# Design review: an antibody Fv against the regulator YhcF

The most distinctive residue of this site is an arginine in the loop that ends a short basic run, lysine-arginine-arginine, on the target's surface. The target is YhcF, a DNA-binding transcriptional regulator of the GntR family from Actinomycetes, and the binder is an antibody Fv.

Target sequence: MDESRPIFIQIAEQIENDIIDGSLPEGGQIPSTNEFAAFLRVNPATALKGVTRLVDDGIVEKRRGIGMFVTIGARERLVERRRAGFAAEFLRPLIIEAEKLGIDIDELAGMLRAERIQS

Starting binder, heavy then light chain: VH: QVQLVQSGPEVKKPGASVKVSCKASGYTFTNYDISWVRQAPGQGLEWLGWINPYRGKTNYAQKFQGRVTMTTDTSTSTASMELRSLRSDDTAVYYCARQKSLDDDDDLPNYIISFDPWGQGTLVTVSS VL: DIQMTQSPVSLSASVGDRVTITCRASQSIGMYLNWYQQKPGRAPKLLIYYADILKTGGPSRFSGRGSETEFSLTISSLQPEDFATYYCQQFHSEPLTFGQGTKLEIK

In silico complex, binder last:
Amino acid sequence: MDESRPIFIQIAEQIENDIIDGSLPEGGQIPSTNEFAAFLRVNPATALKGVTRLVDDGIVEKRRGIGMFVTIGARERLVERRRAGFAAEFLRPLIIEAEKLGIDIDELAGMLRAERIQS
Amino acid sequence: QVQLVQSGPEVKKPGASVKVSCKASGYTFTNYDISWVRQAPGQGLEWLGWINPYRGKTNYAQKFQGRVTMTTDTSTSTASMELRSLRSDDTAVYYCARQKSLDDDDDLPNYIISFDPWGQGTLVTVSS
Amino acid sequence: DIQMTQSPVSLSASVGDRVTITCRASQSIGMYLNWYQQKPGRAPKLLIYYADILKTGGPSRFSGRGSETEFSLTISSLQPEDFATYYCQQFHSEPLTFGQGTKLEIK
């Protein structure tokens, strides 16, 4: 858990990751706020904040009297958003650290290829 | 996109009634309540009540109890608010708003309610 | 009924300023507070819900904080489009009530 970021944001991102990887399929019902709180071992109010943010984002939708469901198209929208932020969140920090360590672009490219092979 | 589109402006005499309509689109109408809020010229915001389009249940602010009736038509995704026995101090812009809430069947100690989106507003003028 | 009192009632500020608007509840309302922005001739727009959650798509320069009876809305670096009237609103108890508003004007 990253202490520099609000916990309810991280809960929302964890649910998004489950949608992206298919554990929570589009059109499928997600666990209730209480079930998330119990599973993640967090305060119910914090879980509620996280789930409510996903409703705000249009990633999940409420069906009154039934529960919460993953919106059709949510996975693609999440993947698109993650791709759009990929450079800022992952590449820029990587490049900054590589510069500190004296790793030039050709060496960095080689390292990336080596890591992909071992994965 | 979620939209609430309201009926046009109204001019009424004291003692008359007015009915303002609010057509919803972009979401399942029965999943959220509709709240009504008004704003007198140059003044703040005042909540009138809500209606549950799923079961037709209403809850009116005590100030308006007996003068207001809220209804919905799920076949047209339309909410309506009627205010009776109009007075000059009922002159205001009347808004409908979708009441977003996570208050399903769970017995939760916590809940979140907000108004999002709002309709564009309907000016009701009461003058003799 | 729960009365919501905002201060100041009006405020003049310059682009780039840090601005803080406060909202006080007549009784404890936990975190059950929203903030709305309203520009002249327009409907209010949800800005912050549950005291501190910025609505999706809202500018990151806006933040909310507080609990119980004392709440604030902060704009870290004021922009020209931020000149509006701001309302707090409690959802702890019915009737749902709003603050009287804070009008933010350009200096």

That arginine is target R64, and its basic neighbors are K62 and R63. Next to them, the target's helices offer a mixed surface: nonpolar A45, L48 and V55, basic K49, and acidic D56 and D57. In the starting design, H:D33 formed a salt bridge with R64, while L:D52 paired with K49 and L:K55 with D56. H: and L: mark the binder's heavy and light chains; residues without a prefix belong to the target unless called the binder's. Numbering is sequential along each chain, not an antibody scheme.

All structures and all outcomes here were computed, not measured. Whether any of these designs really binds is unknown.

## 1. H:I112H with L:T56Y

This round paired a swap in CDR-H3 with one in CDR-L2. H:I112 rested against L48, K49 and T52. L:T56 held D56 through its backbone, and its side chain hydrogen-bonded to D56 and D57.

The double variant was predicted to engage the target less strongly than the best design so far, the starting one, which stayed in place. H:H112 had no steady contact with the target. L:Y56 kept its backbone bond and its contact with both aspartates, but lost the side-chain hydrogen bonds. Trading a nonpolar side chain for a more polar one against L48 may have hurt, though the two swaps were not separated.

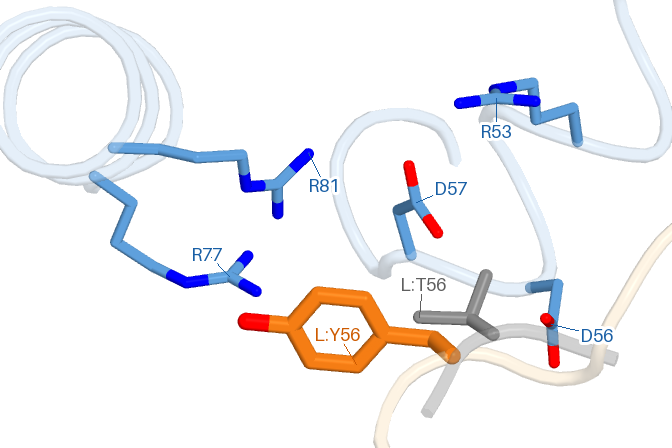
L:T56Y in close-up, with the old side chain in gray, the new one in orange and target residues including D56 and D57 in blue. Dashes in these pictures mark polar contacts in a single prediction; the description keeps to bonds found in a majority of the models.

## 2. H:L102F, H:L108F and H:I112L

All three swaps fell in CDR-H3. H:L102 lay against T52 and V55, H:L108 only grazed N34, and H:I112 still covered L48, K49 and T52.

Following these swaps, the modelled complex was less stable, and the best design so far was kept. The model did not place any of the three new side chains reliably, so their contacts cannot be read. The extra bulk of two phenylalanines may have been hard to fit, but the round cannot say which swap mattered.

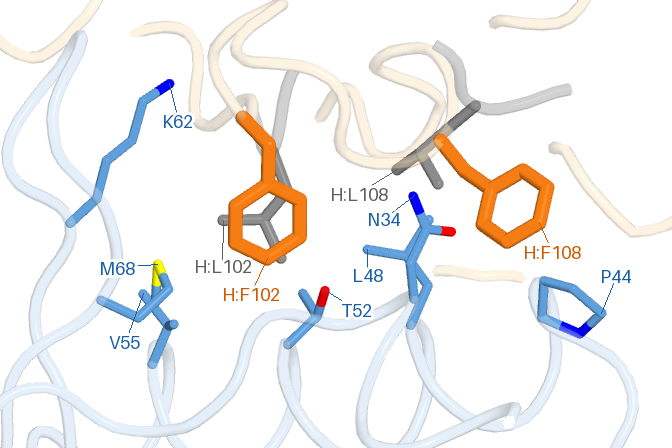
H:L102F and H:L108F in close-up, with target residues including L48, T52 and V55.

## 3. H:D106N, H:Y111S and H:I112V

Here were three more swaps in CDR-H3. H:D106 had no steady contact, H:Y111 lightly touched L48, and H:I112 held its nonpolar patch across L48, K49 and T52.

As a result, predicted affinity was neither clearly gained nor lost, and the swaps were not carried forward. H:S111 still touched L48 lightly, while H:V112 kept only T52. Valine is smaller than isoleucine but just as nonpolar, which may be why the combination was tolerated.

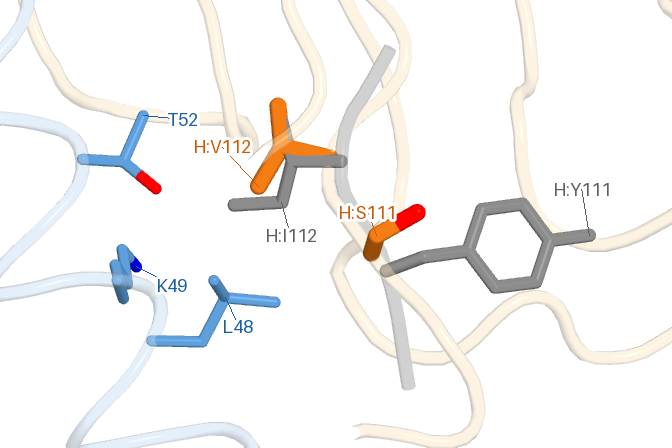
H:I112V and H:Y111S in close-up, with target residues L48, K49 and T52.

## 4. H:N31D, H:K100L and L:M31E

This round touched three loops. In CDR-H1, the side chain of H:N31 hydrogen-bonded to the backbone of K62 and R64. In CDR-H3, H:K100 brushed V55 and D56. In CDR-L1, L:M31 had no steady contact.

The triple variant showed better predicted binding and became the best design so far, with all three swaps carried forward. H:D31 now lay against R63 and R64 and kept a side-chain bond to the backbone of R64. L:E31 formed a salt bridge with K49, and H:L100 had no steady contact. Two new negative charges facing a basic surface offer a plausible reason, but credit cannot be divided among the three.

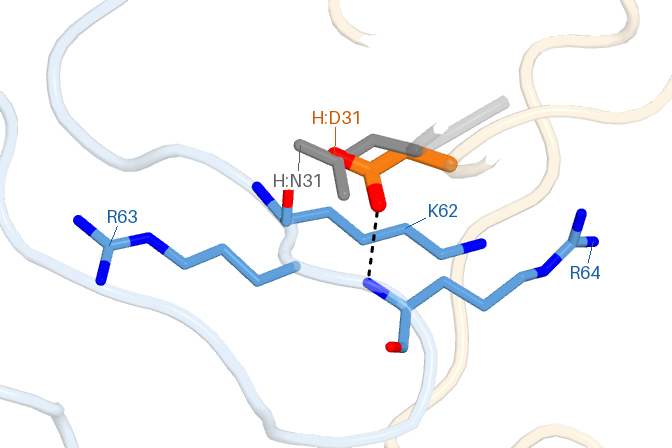
H:N31D in close-up, with target residues K62, R63 and R64.

## 5. H:D31E, H:I112V and L:Y50N

H:D31 was the newly carried aspartate beside R63 and R64. H:I112 now touched only T52, and L:Y50, in CDR-L2, lay against K49.

For this triple swap the predicted binding call was weakened relative to the best design so far, which stayed unchanged. H:E31 reproduced the aspartate's contacts, H:V112 made only slight contact with L48 and T52, and L:N50 stayed on K49 while adding a backbone hydrogen bond to it. These contacts do not single out a cause.

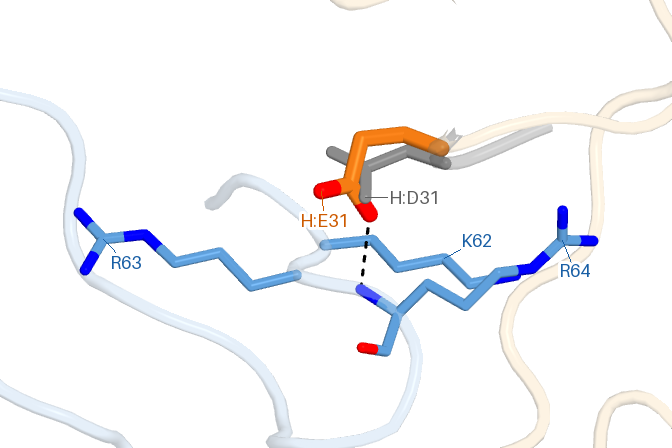
H:D31E in close-up, with target residues K62, R63 and R64.

## 6. H:Y54I

H:Y54, in CDR-H2, lay against R64. This single swap removed its aromatic ring and hydroxyl.

Predicted affinity relative to the best design so far stayed about level, and the tyrosine was retained. H:I54 still covered R64, which suggests that a nonpolar side chain can serve here without being aromatic.

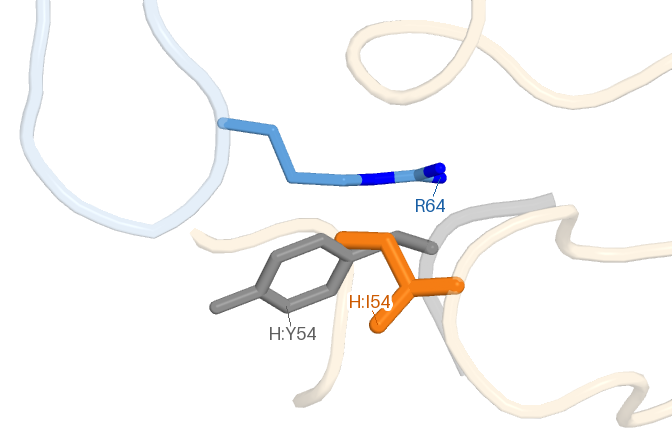
H:Y54I in close-up, with target residue R64.

## 7. H:Y32I

H:Y32, in CDR-H1, made only light contact with V55, K62 and R64.

The isoleucine variant was predicted to engage the target about as strongly as the best design so far, and it was not carried forward. H:I32 still touched K62 and R64 lightly. Nearby, H:D31 gained a backbone hydrogen bond to R64 while H:N52 lost its bond to the same residue. With so little contact at stake, a small effect is unsurprising.

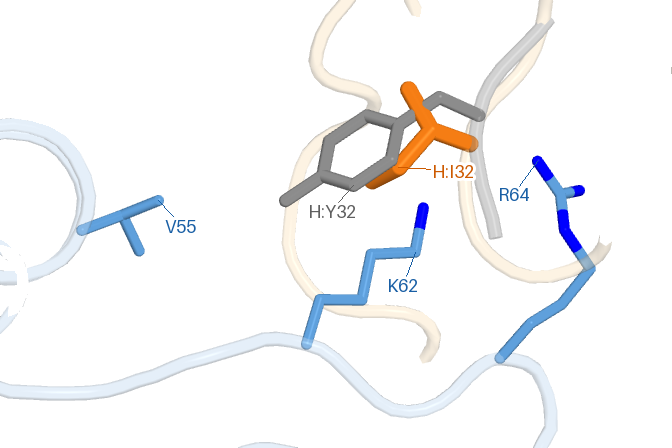
H:Y32I in close-up, with target residues V55, K62 and R64.

## 8. L:T56F

L:T56 came up again, this time alone. Its backbone bonded to D56, and its side chain bonded to D56 and D57.

Following the swap, the modelled complex was about equally stable, and threonine stayed. L:F56 kept the backbone bond and lay against both aspartates, but its side chain cannot hydrogen-bond to them. The larger ring's contact may have made up for that loss.

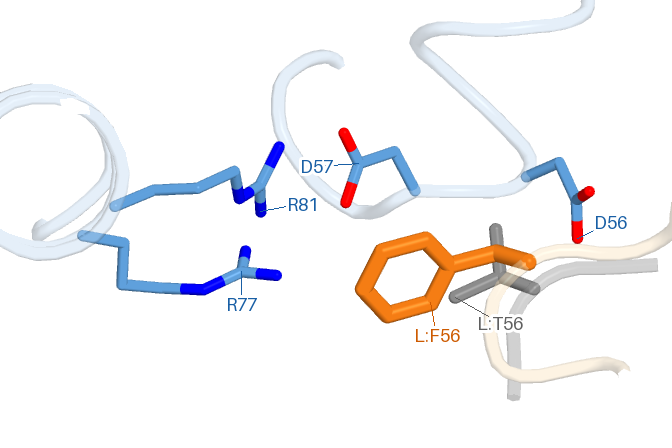
L:T56F in close-up, with target residues including D56 and D57.

## 9. H:D104N

The side chain of H:D104, in CDR-H3, hydrogen-bonded to the backbone of T33.

As a result of the swap, predicted affinity was neither clearly gained nor lost, and the aspartate was kept. H:N104 had no steady contact, while H:D31 gained a backbone hydrogen bond to K62. The bond to T33 probably contributed little by itself, or the new one offset its loss.

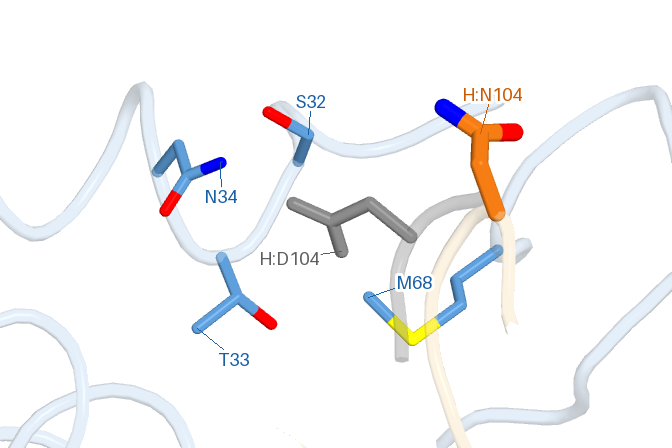
H:D104N in close-up, with target residues S32, T33, N34 and M68.

## 10. H:D31E, L:Y49T and L:L54I

H:D31 again sat beside R63 and R64. L:Y49, a framework residue, lay against T52 and D56 and hydrogen-bonded to D56. L:L54, in CDR-L2, lightly touched D56.

The triple variant showed poorer predicted binding, so none of its swaps was carried forward. H:E31 kept its bond to the backbone of R64 but rested only on R63. L:T49 merely grazed T52, and L:I54 changed little. Losing the large aromatic L:Y49 is a likely contributor, though not an isolated one.

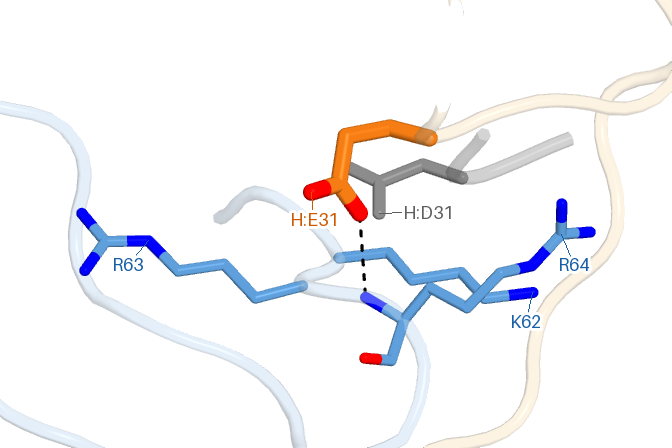
H:D31E in close-up, with target residues K62, R63 and R64.

## 11. L:Y50R

L:Y50 lay against K49, and this round changed nothing else.

The predicted binding call was far weaker relative to the best design so far, which kept its tyrosine. The model could not place L:R50 with confidence, so no new contacts can be claimed. The likely reason is charge: arginine put a second positive group near K49.

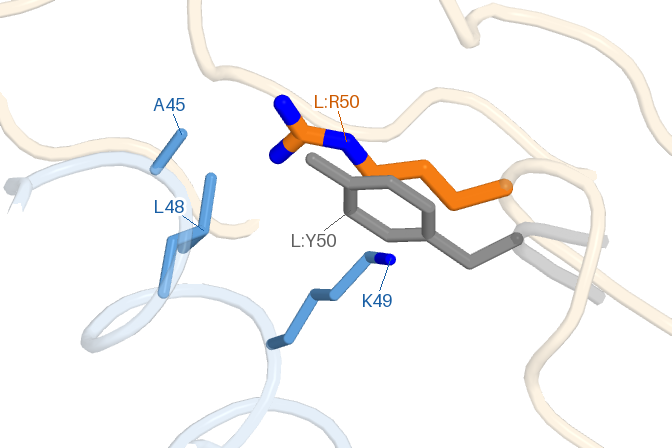
L:Y50R in close-up, with target residues A45, L48 and K49.

## 12. H:D106E with H:S114W

Both positions lie in CDR-H3, and neither H:D106 nor H:S114 had a steady contact with the target.

Predicted affinity rose relative to the best design so far, and both swaps were carried forward. H:E106 still made no steady contact, but H:W114 now covered T52 and D56. Around it, H:L100 reached V55, H:I113 reached L48 and L:Y49 reached R53, while H:I112 left T52. The broad aromatic side chain probably helped by filling space over the helix, although the swaps were never tested apart.

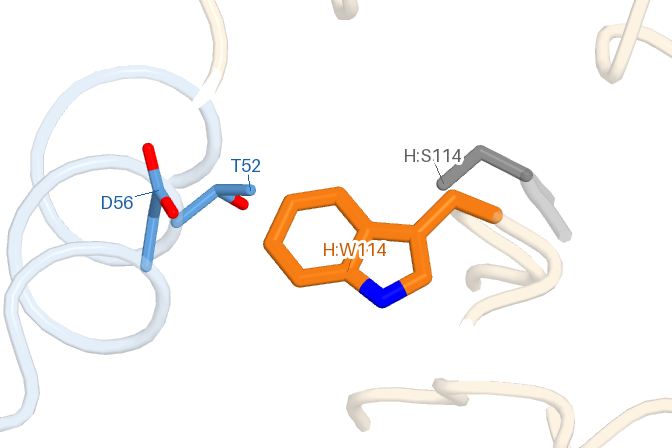
H:S114W in close-up, with target residues T52 and D56.

## 13. L:I53R with L:L54R

Both swaps were in CDR-L2. L:I53 lay against F8 and K49, and L:L54 lightly touched D56.

The double variant was predicted to engage the target far less strongly than the best design so far, which remained as it was. L:R53 stayed on F8 and K49 but came close to the target's own R53, and L:R54 still only grazed D56. Positive charge crowding positive charge is the likely problem, though the two arginines were not separated.

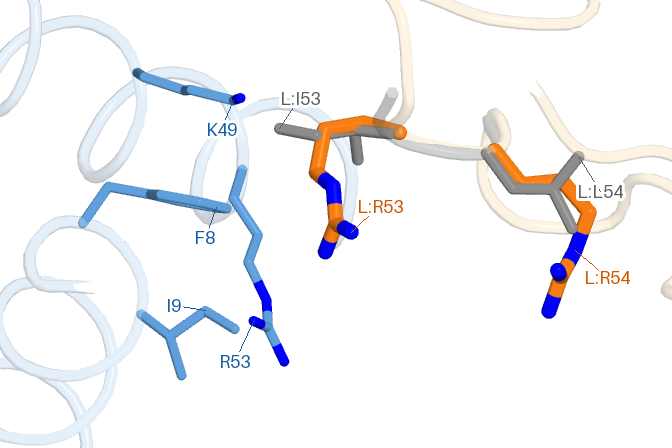
L:I53R and L:L54R in close-up, with target residues F8, I9, K49 and R53.

## 14. H:F115L

H:F115, in CDR-H3, had no steady contact with the target.

Following the swap, the modelled complex was about equally stable, and phenylalanine was retained. H:L115 made no steady contact either, while L:Y50 lost its hydrogen bond to the backbone of A45. Both side chains are nonpolar and sit away from the target, which fits the small effect.

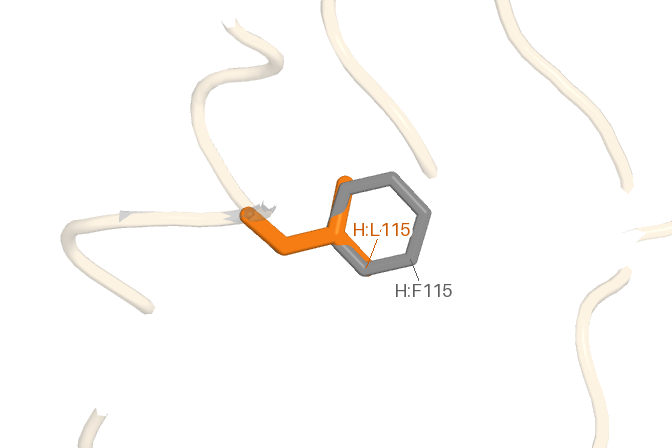
H:F115L in close-up, with no target residue near enough to be drawn.

## 15. H:D107A

H:D107, in CDR-H3, lightly touched R64.

As a result of the swap, predicted affinity was neither clearly gained nor lost, and the aspartate stayed. H:A107 grazed N34 instead. H:D103 gained salt bridges with K62 and R64, while H:L102 lost M68, and H:Y111 and H:I113 lost L48. These gains and losses may have balanced.

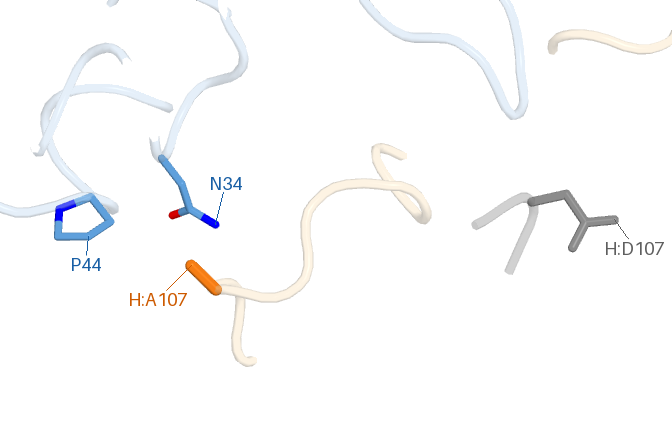
H:D107A in close-up, with the old binder laid onto the new pose and target residues N34 and P44.

## 16. H:L108N

H:L108, in CDR-H3, had no steady contact with the target at this stage.

The variant showed better predicted binding, and the swap was carried forward. H:N108 made no steady contact itself. Elsewhere, H:D31 gained a backbone hydrogen bond to K62, H:Y32 settled against K62 and H:S101 added a side-chain bond to it, while H:Y54 left R64. The contacts do not show how the swap would cause these shifts.

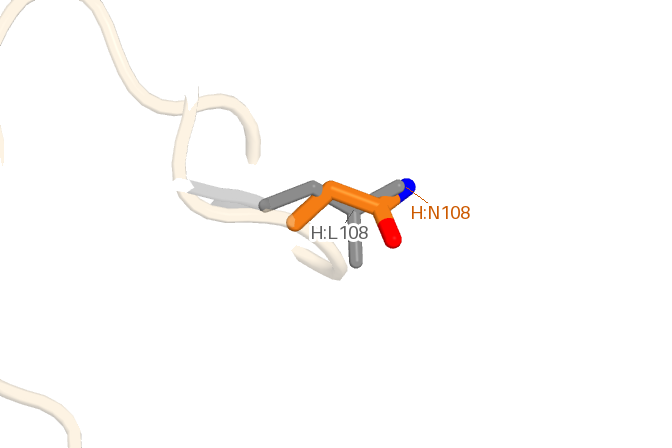
H:L108N in close-up, with no target residue near enough to be drawn.

## The final design

The variant from round 16 was the overall best, with far better predicted binding than the starting design. It carries H:N31D, H:K100L, H:D106E, H:L108N, H:S114W and L:M31E.

Final binder, heavy then light chain: VH: QVQLVQSGPEVKKPGASVKVSCKASGYTFTDYDISWVRQAPGQGLEWLGWINPYRGKTNYAQKFQGRVTMTTDTSTSTASMELRSLRSDDTAVYYCARQLSLDDDEDNPNYIIWFDPWGQGTLVTVSS VL: DIQMTQSPVSLSASVGDRVTITCRASQSIGEYLNWYQQKPGRAPKLLIYYADILKTGGPSRFSGRGSETEFSLTISSLQPEDFATYYCQQFHSEPLTFGQGTKLEIK

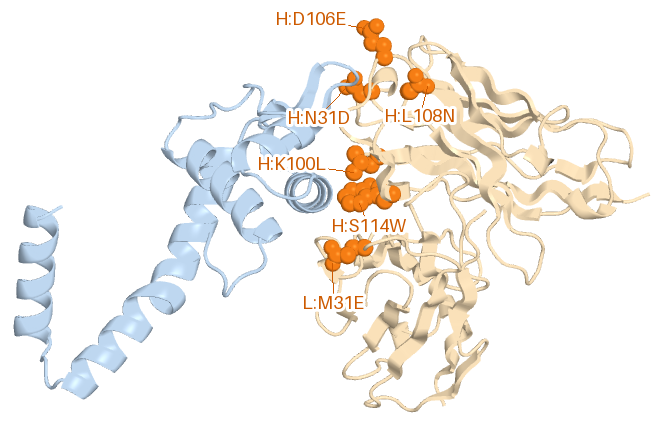
The whole final complex, with the target in pale blue, the binder in pale orange and the side chains that differ from the start as orange spheres.

## What this target wants from a binder

The predictions favor matching charge to each part of the surface. Facing K62, R63 and R64, acidic side chains suit the heavy chain: H:D33 pairs with R64, and H:D31 arrived with an improvement. Glutamate at H:31 appeared in two weaker variants, always with other swaps, so aspartate is the safer choice rather than a proven one. On the light chain, L:E31 and L:D52 pair with K49, and L:K55 pairs with D56.

Between these charges, the helices favor nonpolar and aromatic cover. H:L102 and H:W114 provide it from CDR-H3, and L:Y49, L:Y50 and L:I53 from the light chain. H:W114 looks valuable but was tested only alongside H:D106E. Position H:112 is unresolved, because every swap there came with others.

The clearest thing to avoid is added positive charge near K49 and the target's R53: arginine at L:50 alone, or at L:53 and L:54 together, brought the largest predicted losses. There is more freedom at H:Y32, H:Y54, H:D104, H:D107, H:F115 and L:T56, where the single swaps tried changed little. Finally, H:L108N is a reminder that a residue without steady target contact can still matter in the predictions, even when the contacts do not explain why.